How does a small protein compete with water for a surface made mostly of beta strands, where oily and polar groups lie side by side? That is the problem posed by this site on a Brassica hexosyltransferase. Covering oily groups is generally favorable, but a polar group stripped of its water needs a new partner.

Target sequence, possibly one domain of the enzyme: MVVFNIETKMWEHVMTEPEMNYALTTSNACAVMADKIYTKASYGSHVYEPKESKWQTEYMLNSKYWGNSCVVDDVLYYHDRVTNTLSAYDPIHKCWGVVEGLKKFLAETRCSKWSYTVSYGRNVVLLFCRICEIWCAKISLERRQGGVIRVRLNGVTMF

Starting minibinder, 65 residues: MFIARLNLSANPDGSPRRDGGYRVKLKGKDKLPNPDDFEFSAEVKSEEELLKKAAAAIVEYLDKQ

A model of the two together, with the target as the first chain:
């Protein structure tokens, strides 16, 4: 579908209803980072580029089941319960890494099959279930030289 | 240190109540000057829904600090 953009004074292609319906109705999760829309469905992960009006498969993002994730500063964070890590996806370099400095914390709090993350400012807030309880931790992050992400000194606050 | 504890209102075997969910209360503990400043209750159909709602409530509480 082609529409007129009043601000640019140009005709633009807008994603058709079938394309949008497929992406949205098959999605179990959605994230916006680096000016792109990422979706997770049962069949894979996809990225929509609004400027290009196109969908693509995001193969590296598919390597993890990234539901219940959050985005901070264009990085997607996912608590990977299989490896018991806080994983970080960099959409620019299209790679997963592991947030450093959380190994002991996550090992000491390993108690449930359920966890959830949400962004709070430049922090990640992690919730997880322990026997009849929900525990919450605020995790303050920093990017080190070389693009490595780690927890700040004293950067885990249990609520 | 703040520790939020939930009282799950489910059947003794952990199954949901007959009317379709868990009744849940959150209370702030230990780190708050006023322990009742954070209180949250919801009826939920799953622990995933519970965590999503609790996360929203915690973020709202943090914004008021």
């Amino acid at each position: 579908m082609v529409v007129f953009n009043i601000e640019t004074k140009m005709w633009e292609h807008v994603m058709t209803e079938p394309e949008m319906n497929y992406a949205l109705t098959t999605s179990n999760a959605c994230a916006v980072m680096a000016d792109k829309i990422y979706t997770k469905a049962s069949y894979g992960s996809h990225v929509y580029e609004p400027k290009e009006s196109k969908w693509q498969t995001e193969y590296m993002l598919n390597s993890k089941y990234w539901g219940n994730s959050c985005v901070v500063d264009d990085v997607l964070y996912y608590h990977d319960r299989v490896t018991n890590t806080l994983s970080a996806y960099d959409p620019i370099h299209k790679c997963w890494g592991v947030v450093e400095g959380l190994k002991k914390f996550l090992a000491e709090t390993r108690c449930s099959k359920w966890s959830y993350t949400v962004s709070y400012g430049r922090n990640v807030v992690l919730l997880f279930c322990r026997i009849c309880e929900i525990w919450c931790a605020k995790i303050s992050l920093e990017r080190r030289q070389g693009g490595v992400i780690r927890v700040r000194l004293n950067g885990v606050t249990m609520f | 240190m703040f520790i939020a504890r939930l009282n799950l209102s489910a059947n003794p075997d952990g199954s949901p109540r007959r009317d379709g969910g868990y009744r849940v209360k959150l209370k702030g503990k230990d780190k708050l000057p006023n322990p009742d400043d954070f209180e949250f209750s919801a009826e939920v159909k799953s622990e995933e829904e519970l965590l999503k709602k609790a996360a929203a409530a915690i973020v709202e509480y943090l914004d008021k600090q």

All structures and effects on binding here are computed predictions, not laboratory measurements. Each design applies its swaps to the running best, initially the starting sequence, and only an improvement is carried forward.

Problem. Does swapping lysine 29 to leucine leave predicted binding intact?

Solution. Yes, essentially untouched. The binder finds no reliable placement on the target with either residue at this position in its second strand, so there are no contacts to compare. The starting design stays.

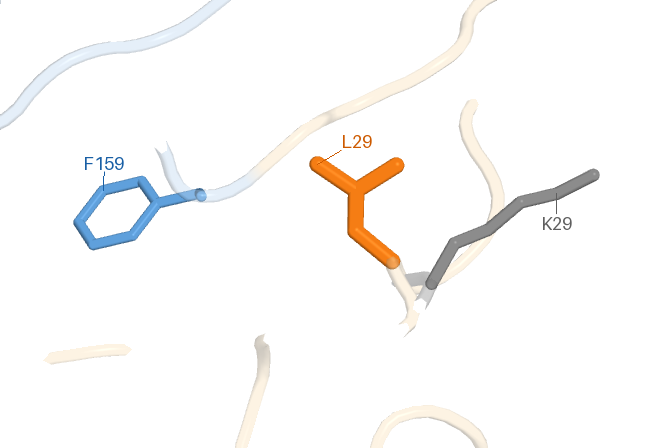
Lysine 29 to leucine with target Phe159, showing the old side chain in gray, the new one in orange and the target in blue. These views use one predicted model apiece and draw its polar contacts as dashes; some don't hold up in repeat predictions, and the text doesn't count them.

Problem. If a design with isoleucine 3 to leucine and glutamate 48 to methionine were built, would it beat the running best?

Solution. Most likely, yes: predicted binding improves, and both swaps are kept. The binder now settles into place, with Leu3 in its first strand against target Trp135, and Met48 in its helix against target Asn68 and Trp114. Both nonpolar side chains plausibly suit tryptophan rings, though this design cannot divide the credit.

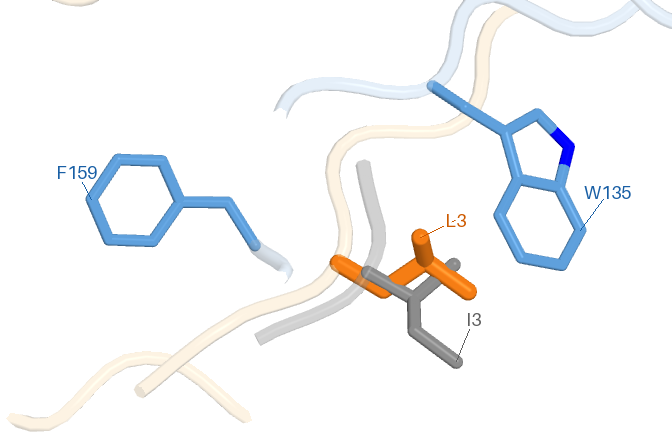
Isoleucine 3 to leucine, with target Trp135 and Phe159.

Problem. With methionine 1 to phenylalanine and leucine 50 to tyrosine, does the binder hold more tightly or more loosely?

Solution. Far more loosely, by prediction. The binder's terminal Met1 rests on target Met158, and its helical Leu50 on target Ile134. With both made aromatic, no dependable arrangement emerges. Either ring may be too bulky for its space.

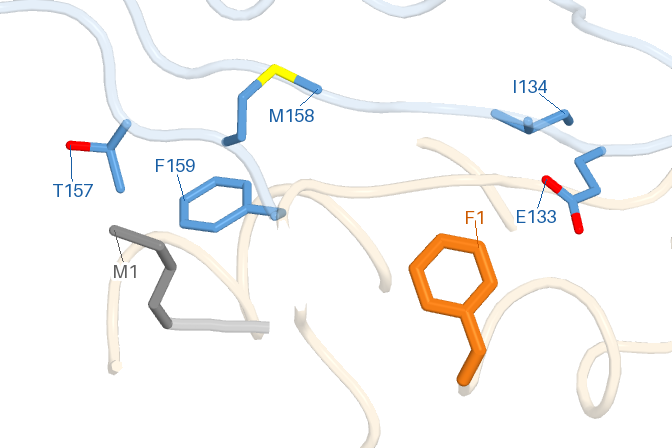
Methionine 1 to phenylalanine, overlaid on the earlier pose, with target Thr157, Met158 and Phe159 among the residues drawn.

Problem. You need a binder at least as good as the running best. Does leucine 3 to arginine with leucine 51 to methionine clear that bar?

Solution. No, its predicted binding falls short. Binder Leu3 covers target Trp135, while Leu51 reaches from the helix into a cluster including target Trp114, Tyr116, Leu127 and Ile134. After the swaps, placement is uncertain. The new charge, the altered shape at 51, or both could be responsible.

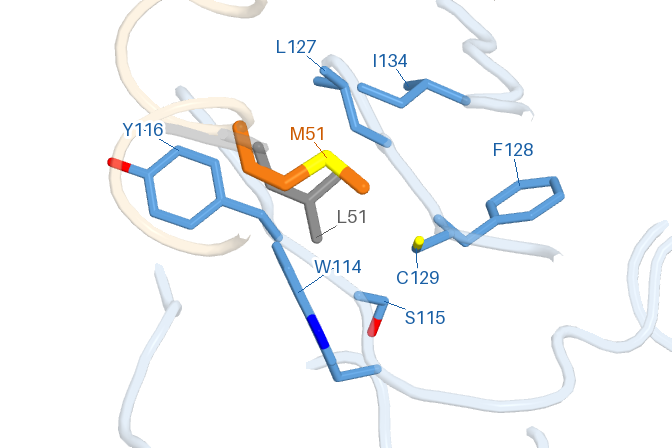
Leucine 51 to methionine, with target residues including Trp114, Tyr116, Leu127 and Ile134.

Problem. After arginine 5 to lysine, how well does the binder bind?

Solution. About as well as before, the prediction suggests. In the binder's first strand, Arg5 only grazes target Glu133, and Lys5 brushes target Cys132 and Glu133. Keeping the charge at so light a contact apparently changes little, and arginine stays.

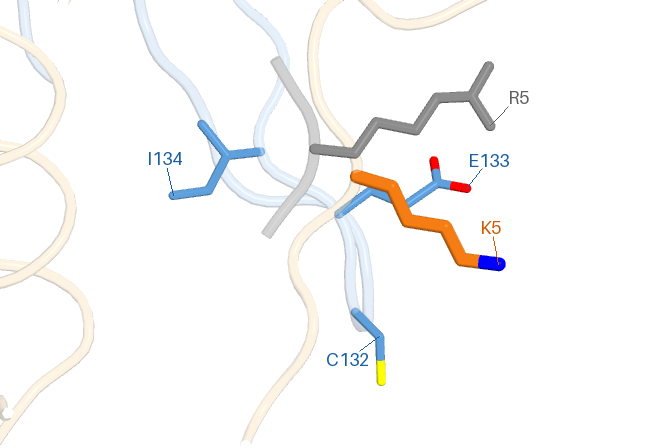
Arginine 5 to lysine, with target Cys132, Glu133 and Ile134.

Problem. If leucine 51 to valine and alanine 55 to serine were the only differences, would binding remain the same?

Solution. No, it is predicted to drop sharply. Binder Leu51 fills its hydrophobic cluster, and Ala55, one helical turn along, meets target Tyr116, Val118 and Leu127. The variant has no clear seat. Valine's shorter reach and serine's hydroxyl may each suit this oily patch poorly.

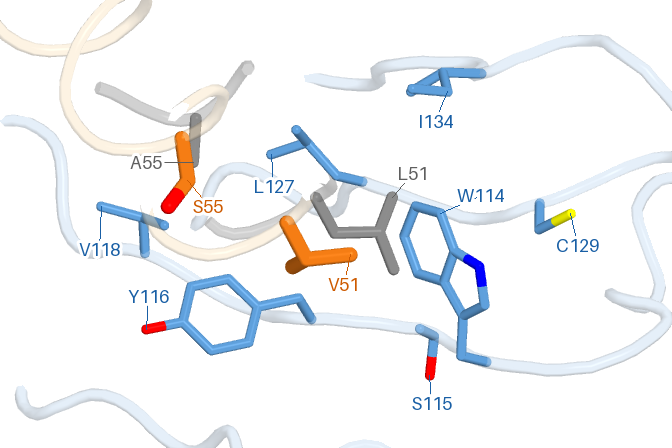
Leucine 51 to valine and alanine 55 to serine, with target residues including Tyr116, Val118 and Leu127.

Problem. Does methionine 48 to glutamate leave binding intact?

Solution. No, it impairs predicted binding. Binder Glu48 still touches target Trp114 but loses target Asn68. Along the helix, Glu47 loses its salt bridge to target Lys113, and Val59 and Asp63 let go of target Tyr120. This reversal isolates a benefit of methionine, whose uncharged chain probably seats the helix better.

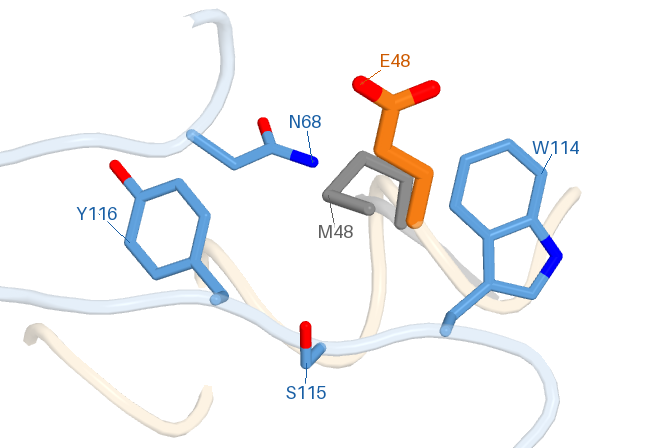
Methionine 48 to glutamate, with target Asn68, Trp114, Ser115 and Tyr116.

Problem. Would a design built with phenylalanine 2 to leucine and leucine 62 to valine beat the running best?

Solution. Probably not; it is predicted to fall far short. Binder Phe2, in the first strand, and Leu62, in the helix, both lean on target Phe159. Leu62 also meets target Tyr120 through packing and a backbone hydrogen bond. The variant lacks a stable placement, perhaps because smaller side chains leave gaps beside these rings.

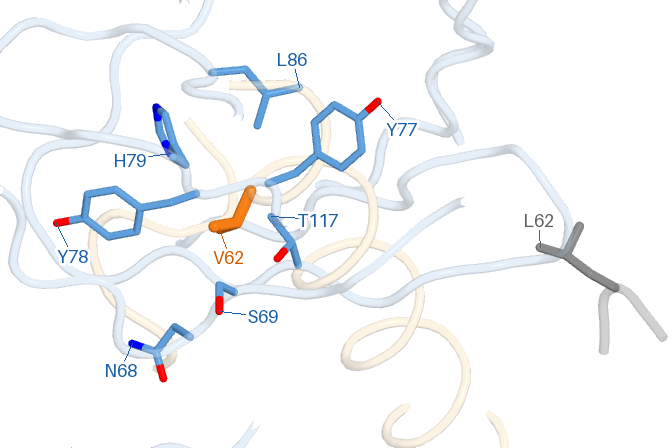
Leucine 62 to valine, overlaid on the earlier pose, with target residues including Asn68, Tyr77, Tyr78 and His79.

Problem. Does leucine 6 to phenylalanine make the hold tighter or looser?

Solution. Tighter, by prediction, and the swap is kept. Both side chains lie against target Ile134 from the binder's first strand, while binder Met1 loses its contact with target Met158. The broader ring may cover isoleucine better, but the contacts alone do not explain the gain.

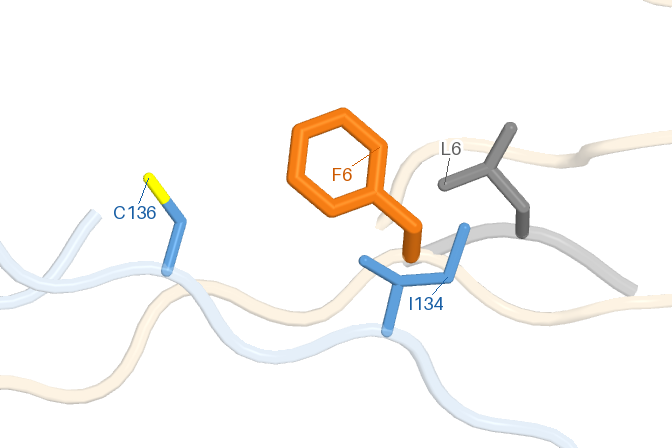
Leucine 6 to phenylalanine, with target Ile134 and Cys136.

Problem. Is a design with phenylalanine 2 to glutamate and valine 59 to isoleucine at least as good as the running best?

Solution. Yes, it surpasses it in predicted binding, and both swaps carry forward. Where binder Phe2 now only skims target Phe159, Glu2 forms a salt bridge and a backbone hydrogen bond with target Lys138 and lies against Met158 and Phe159. Binder Ile59 keeps valine's partners, target Val118 and Tyr120. Binder Met1 gains packing with target Ile139 and backbone bonds to Gly155 and Thr157.

Some contacts disappear, including a salt bridge from binder Arg5 to target Glu133. Better strand pairing plausibly outweighs the losses, though neither swap is tested alone.

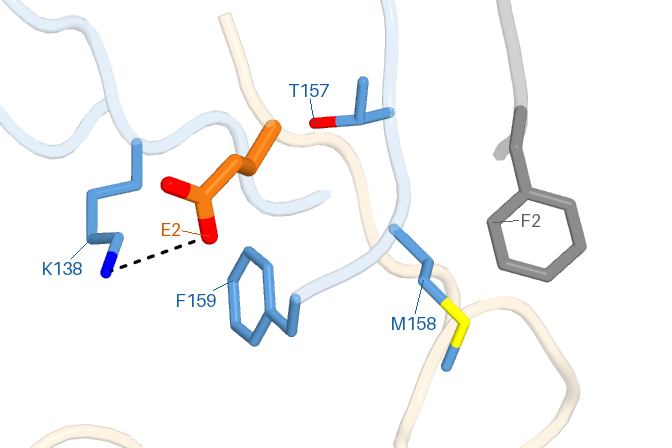
Phenylalanine 2 to glutamate, the old binder overlaid on the new pose, with target Lys138, Thr157, Met158 and Phe159.

Problem. After lysine 31 to valine, how well does the binder bind?

Solution. Much less well, according to the prediction. From a binder loop, Lys31 touches target Met158 and bonds backbone to backbone with target Phe159. With valine, the docking becomes uncertain. Branching so near the backbone may disfavor the shape this loop needs.

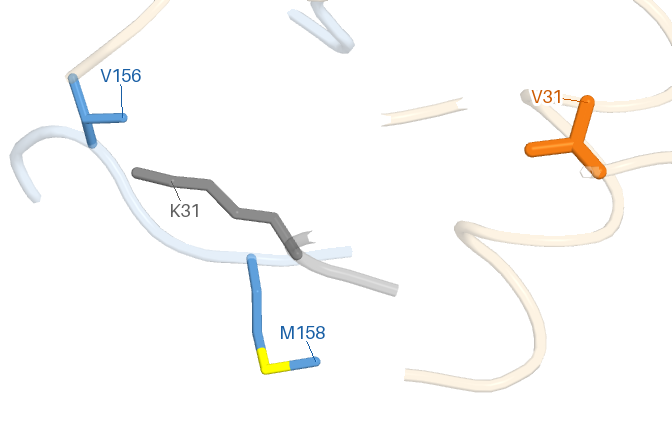
Lysine 31 to valine, overlaid on the earlier pose, with target Val156 and Met158.

Problem. With only glutamate 47 to isoleucine and leucine 62 to arginine, would binding stay the same?

Solution. No, a steep decrease is predicted. At opposite ends of the binder's helix, Glu47 meets target Trp114 and Cys129, and Leu62 meets target Tyr120 and Phe159. The variant has no trustworthy placement. Burying arginine's charge could be costly, but the swap at 47 may also contribute.

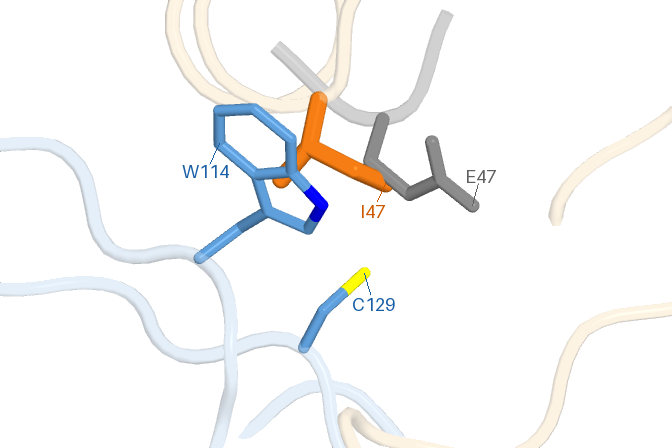
Glutamate 47 to isoleucine, overlaid on the earlier pose, with target Trp114 and Cys129.

Problem. Does lysine 31 to glycine leave binding intact?

Solution. Yes, and predicted binding improves, so glycine is kept. Binder Gly31 gives up the contact with target Met158 but retains the backbone bond to target Phe159. Taken with the valine result, this suggests that backbone freedom matters more here than side-chain packing.

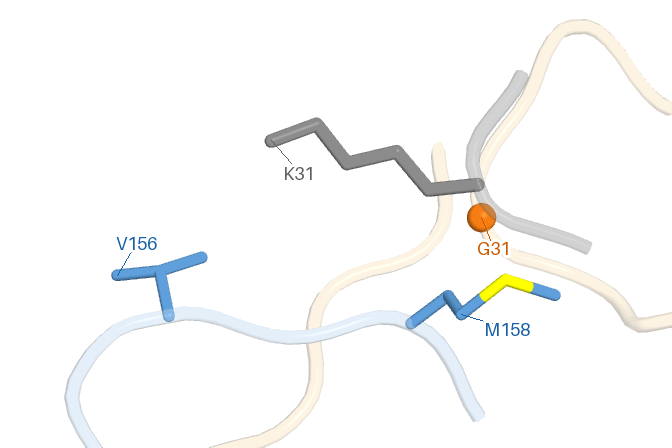
Lysine 31 to glycine, with target Val156 and Met158.

Problem. Suppose alanine 54 to tryptophan and aspartate 63 to valine were built in. Would that beat the running best?

Solution. Probably not; predicted binding is far weaker. In the binder's helix, Ala54 lightly touches target Leu127 and Ile134, and Asp63 hydrogen-bonds to target Tyr120. The variant settles nowhere convincingly. Tryptophan may overfill a narrow gap, and valine's side chain cannot form that bond.

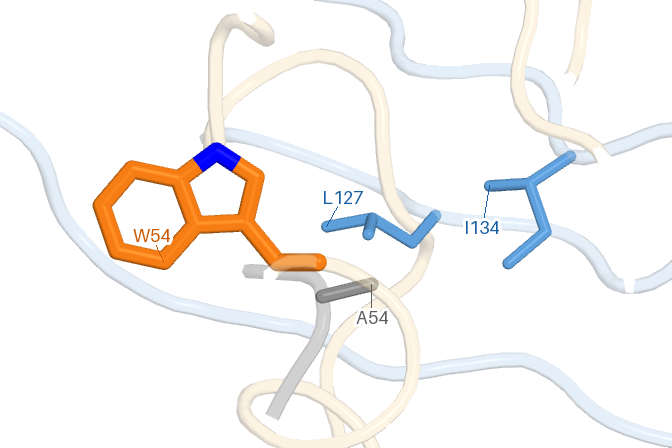
Alanine 54 to tryptophan, overlaid on the earlier pose, with target Leu127 and Ile134.

Problem. With leucine 8 to arginine, is the target held more tightly or more loosely?

Solution. Much more loosely, as modelled. In the binder's first strand, Leu8 rests on target Cys132 and Glu133 and makes a backbone bond to Cys132. Arg8 keeps no lasting contact, and binder Met1 loses its bonds to target Gly155 and Thr157. The swap appears to disturb pairing at both ends of the strand.

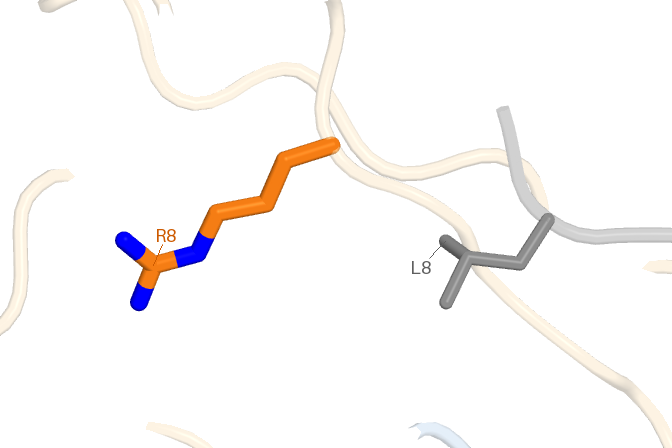
Leucine 8 to arginine, the old binder overlaid on the new pose, with no target residue near enough to draw.

Problem. Does leucine 32 to serine with methionine 48 to glutamate meet the standard of the running best?

Solution. No, it falls far short in predicted binding. The binder's loop residue Leu32 covers target Phe159, whereas Ser32 has no steady partner. Binder Glu48 keeps target Trp114 and trades Tyr116 for a hydrogen bond to Asn68. Binder Lys29 also loses its salt bridge to target Glu133. The new bond seemingly cannot repay these losses.

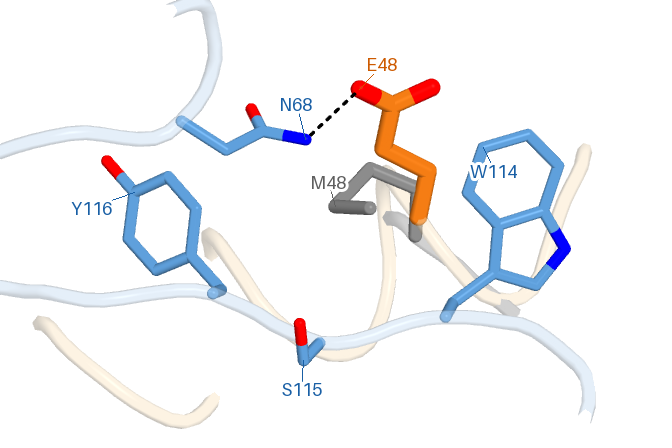
Methionine 48 to glutamate, with target Asn68, Trp114, Ser115 and Tyr116.

Problem. After glutamate 2 to aspartate, how well does the binder bind?

Solution. About as well as before, by prediction, so glutamate stays. Binder Asp2 preserves the salt bridge and backbone bond to target Lys138 and adds a hydrogen bond to target Thr157, while binder Met1 and Leu3 lose backbone bonds. Charge may matter more here than length.

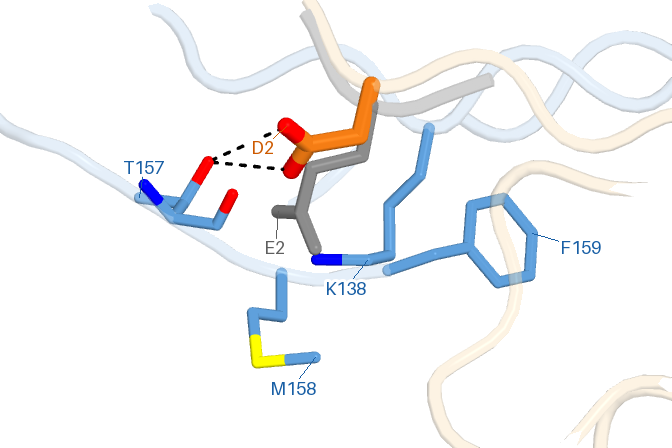
Glutamate 2 to aspartate, with target Lys138, Thr157, Met158 and Phe159.

Problem. If proline 33 to phenylalanine and glutamate 47 to aspartate were the only changes, would binding hold steady?

Solution. No, it is expected to decrease. In the binder's loop, Pro33 brushes target Met158 and Phe159, while Phe33 makes no consistent contact. Binder Asp47 keeps target Trp114 and adds Cys129, but binder Met1 and Leu3 lose backbone bonds. Proline's rigidity may help position the neighboring structure, although either swap could be the cause.

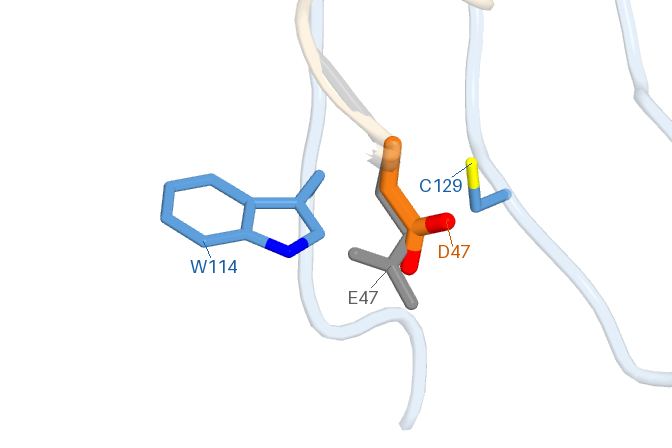
Glutamate 47 to aspartate, with target Trp114 and Cys129.

Problem. Does arginine 5 to tryptophan leave binding intact?

Solution. No, it severely impairs predicted binding. Binder Arg5 now lies against target Trp135, whereas Trp5 meets target Glu133. Binder Glu2 and Ala4 gain backbone bonds to target Met158 and Phe159 as Met1 loses its own. The bulky ring may push the strand into a less favorable alignment.

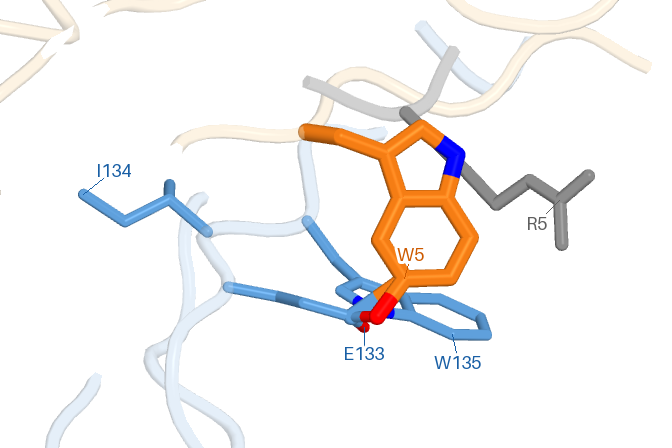
Arginine 5 to tryptophan, the old binder overlaid on the new pose, with target Glu133, Ile134 and Trp135.

The best design overall combines phenylalanine 2 to glutamate, isoleucine 3 to leucine, leucine 6 to phenylalanine, lysine 31 to glycine, glutamate 48 to methionine and valine 59 to isoleucine. It has a confidently modelled interface and is predicted to bind far better than the start.

Its sequence: MELARFNLSANPDGSPRRDGGYRVKLKGKDGLPNPDDFEFSAEVKSEMELLKKAAAAIIEYLDKQ

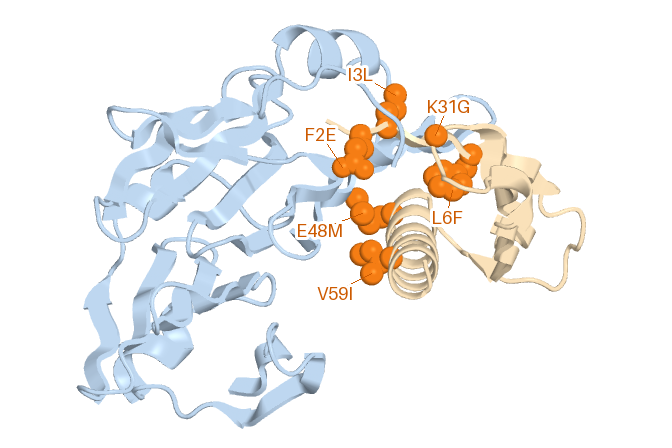
The whole complex, with the target pale blue, the binder pale orange and side chains that differ from the start as orange spheres.

The predictions favor a binder whose first strand pairs with the target's backbone while its helix covers the hydrophobic surface alongside. On that strand they favor Met1, an acidic residue at 2 facing target Lys138, Leu3 against target Trp135, an aromatic ring at 6 over target Ile134, and Leu8 beside target Cys132. On the helix they favor nonpolar side chains: Met48 at target Trp114, Leu51 and a small Ala55 around target Tyr116 and Leu127, and Ile59 and Leu62 at target Tyr120, where binder Asp63 adds a hydrogen bond. In the loop, flexible Gly31 and oily Leu32 suit target Phe159.

The predictions argue directly against tryptophan at binder position 5, arginine at 8, valine at 31 and glutamate at 48. Less certainly, since those swaps come in pairs, they discourage shrinking the binder's interface leucines, making its nonpolar contacts polar or charged, and crowding large rings into positions 1, 33, 50 and 54.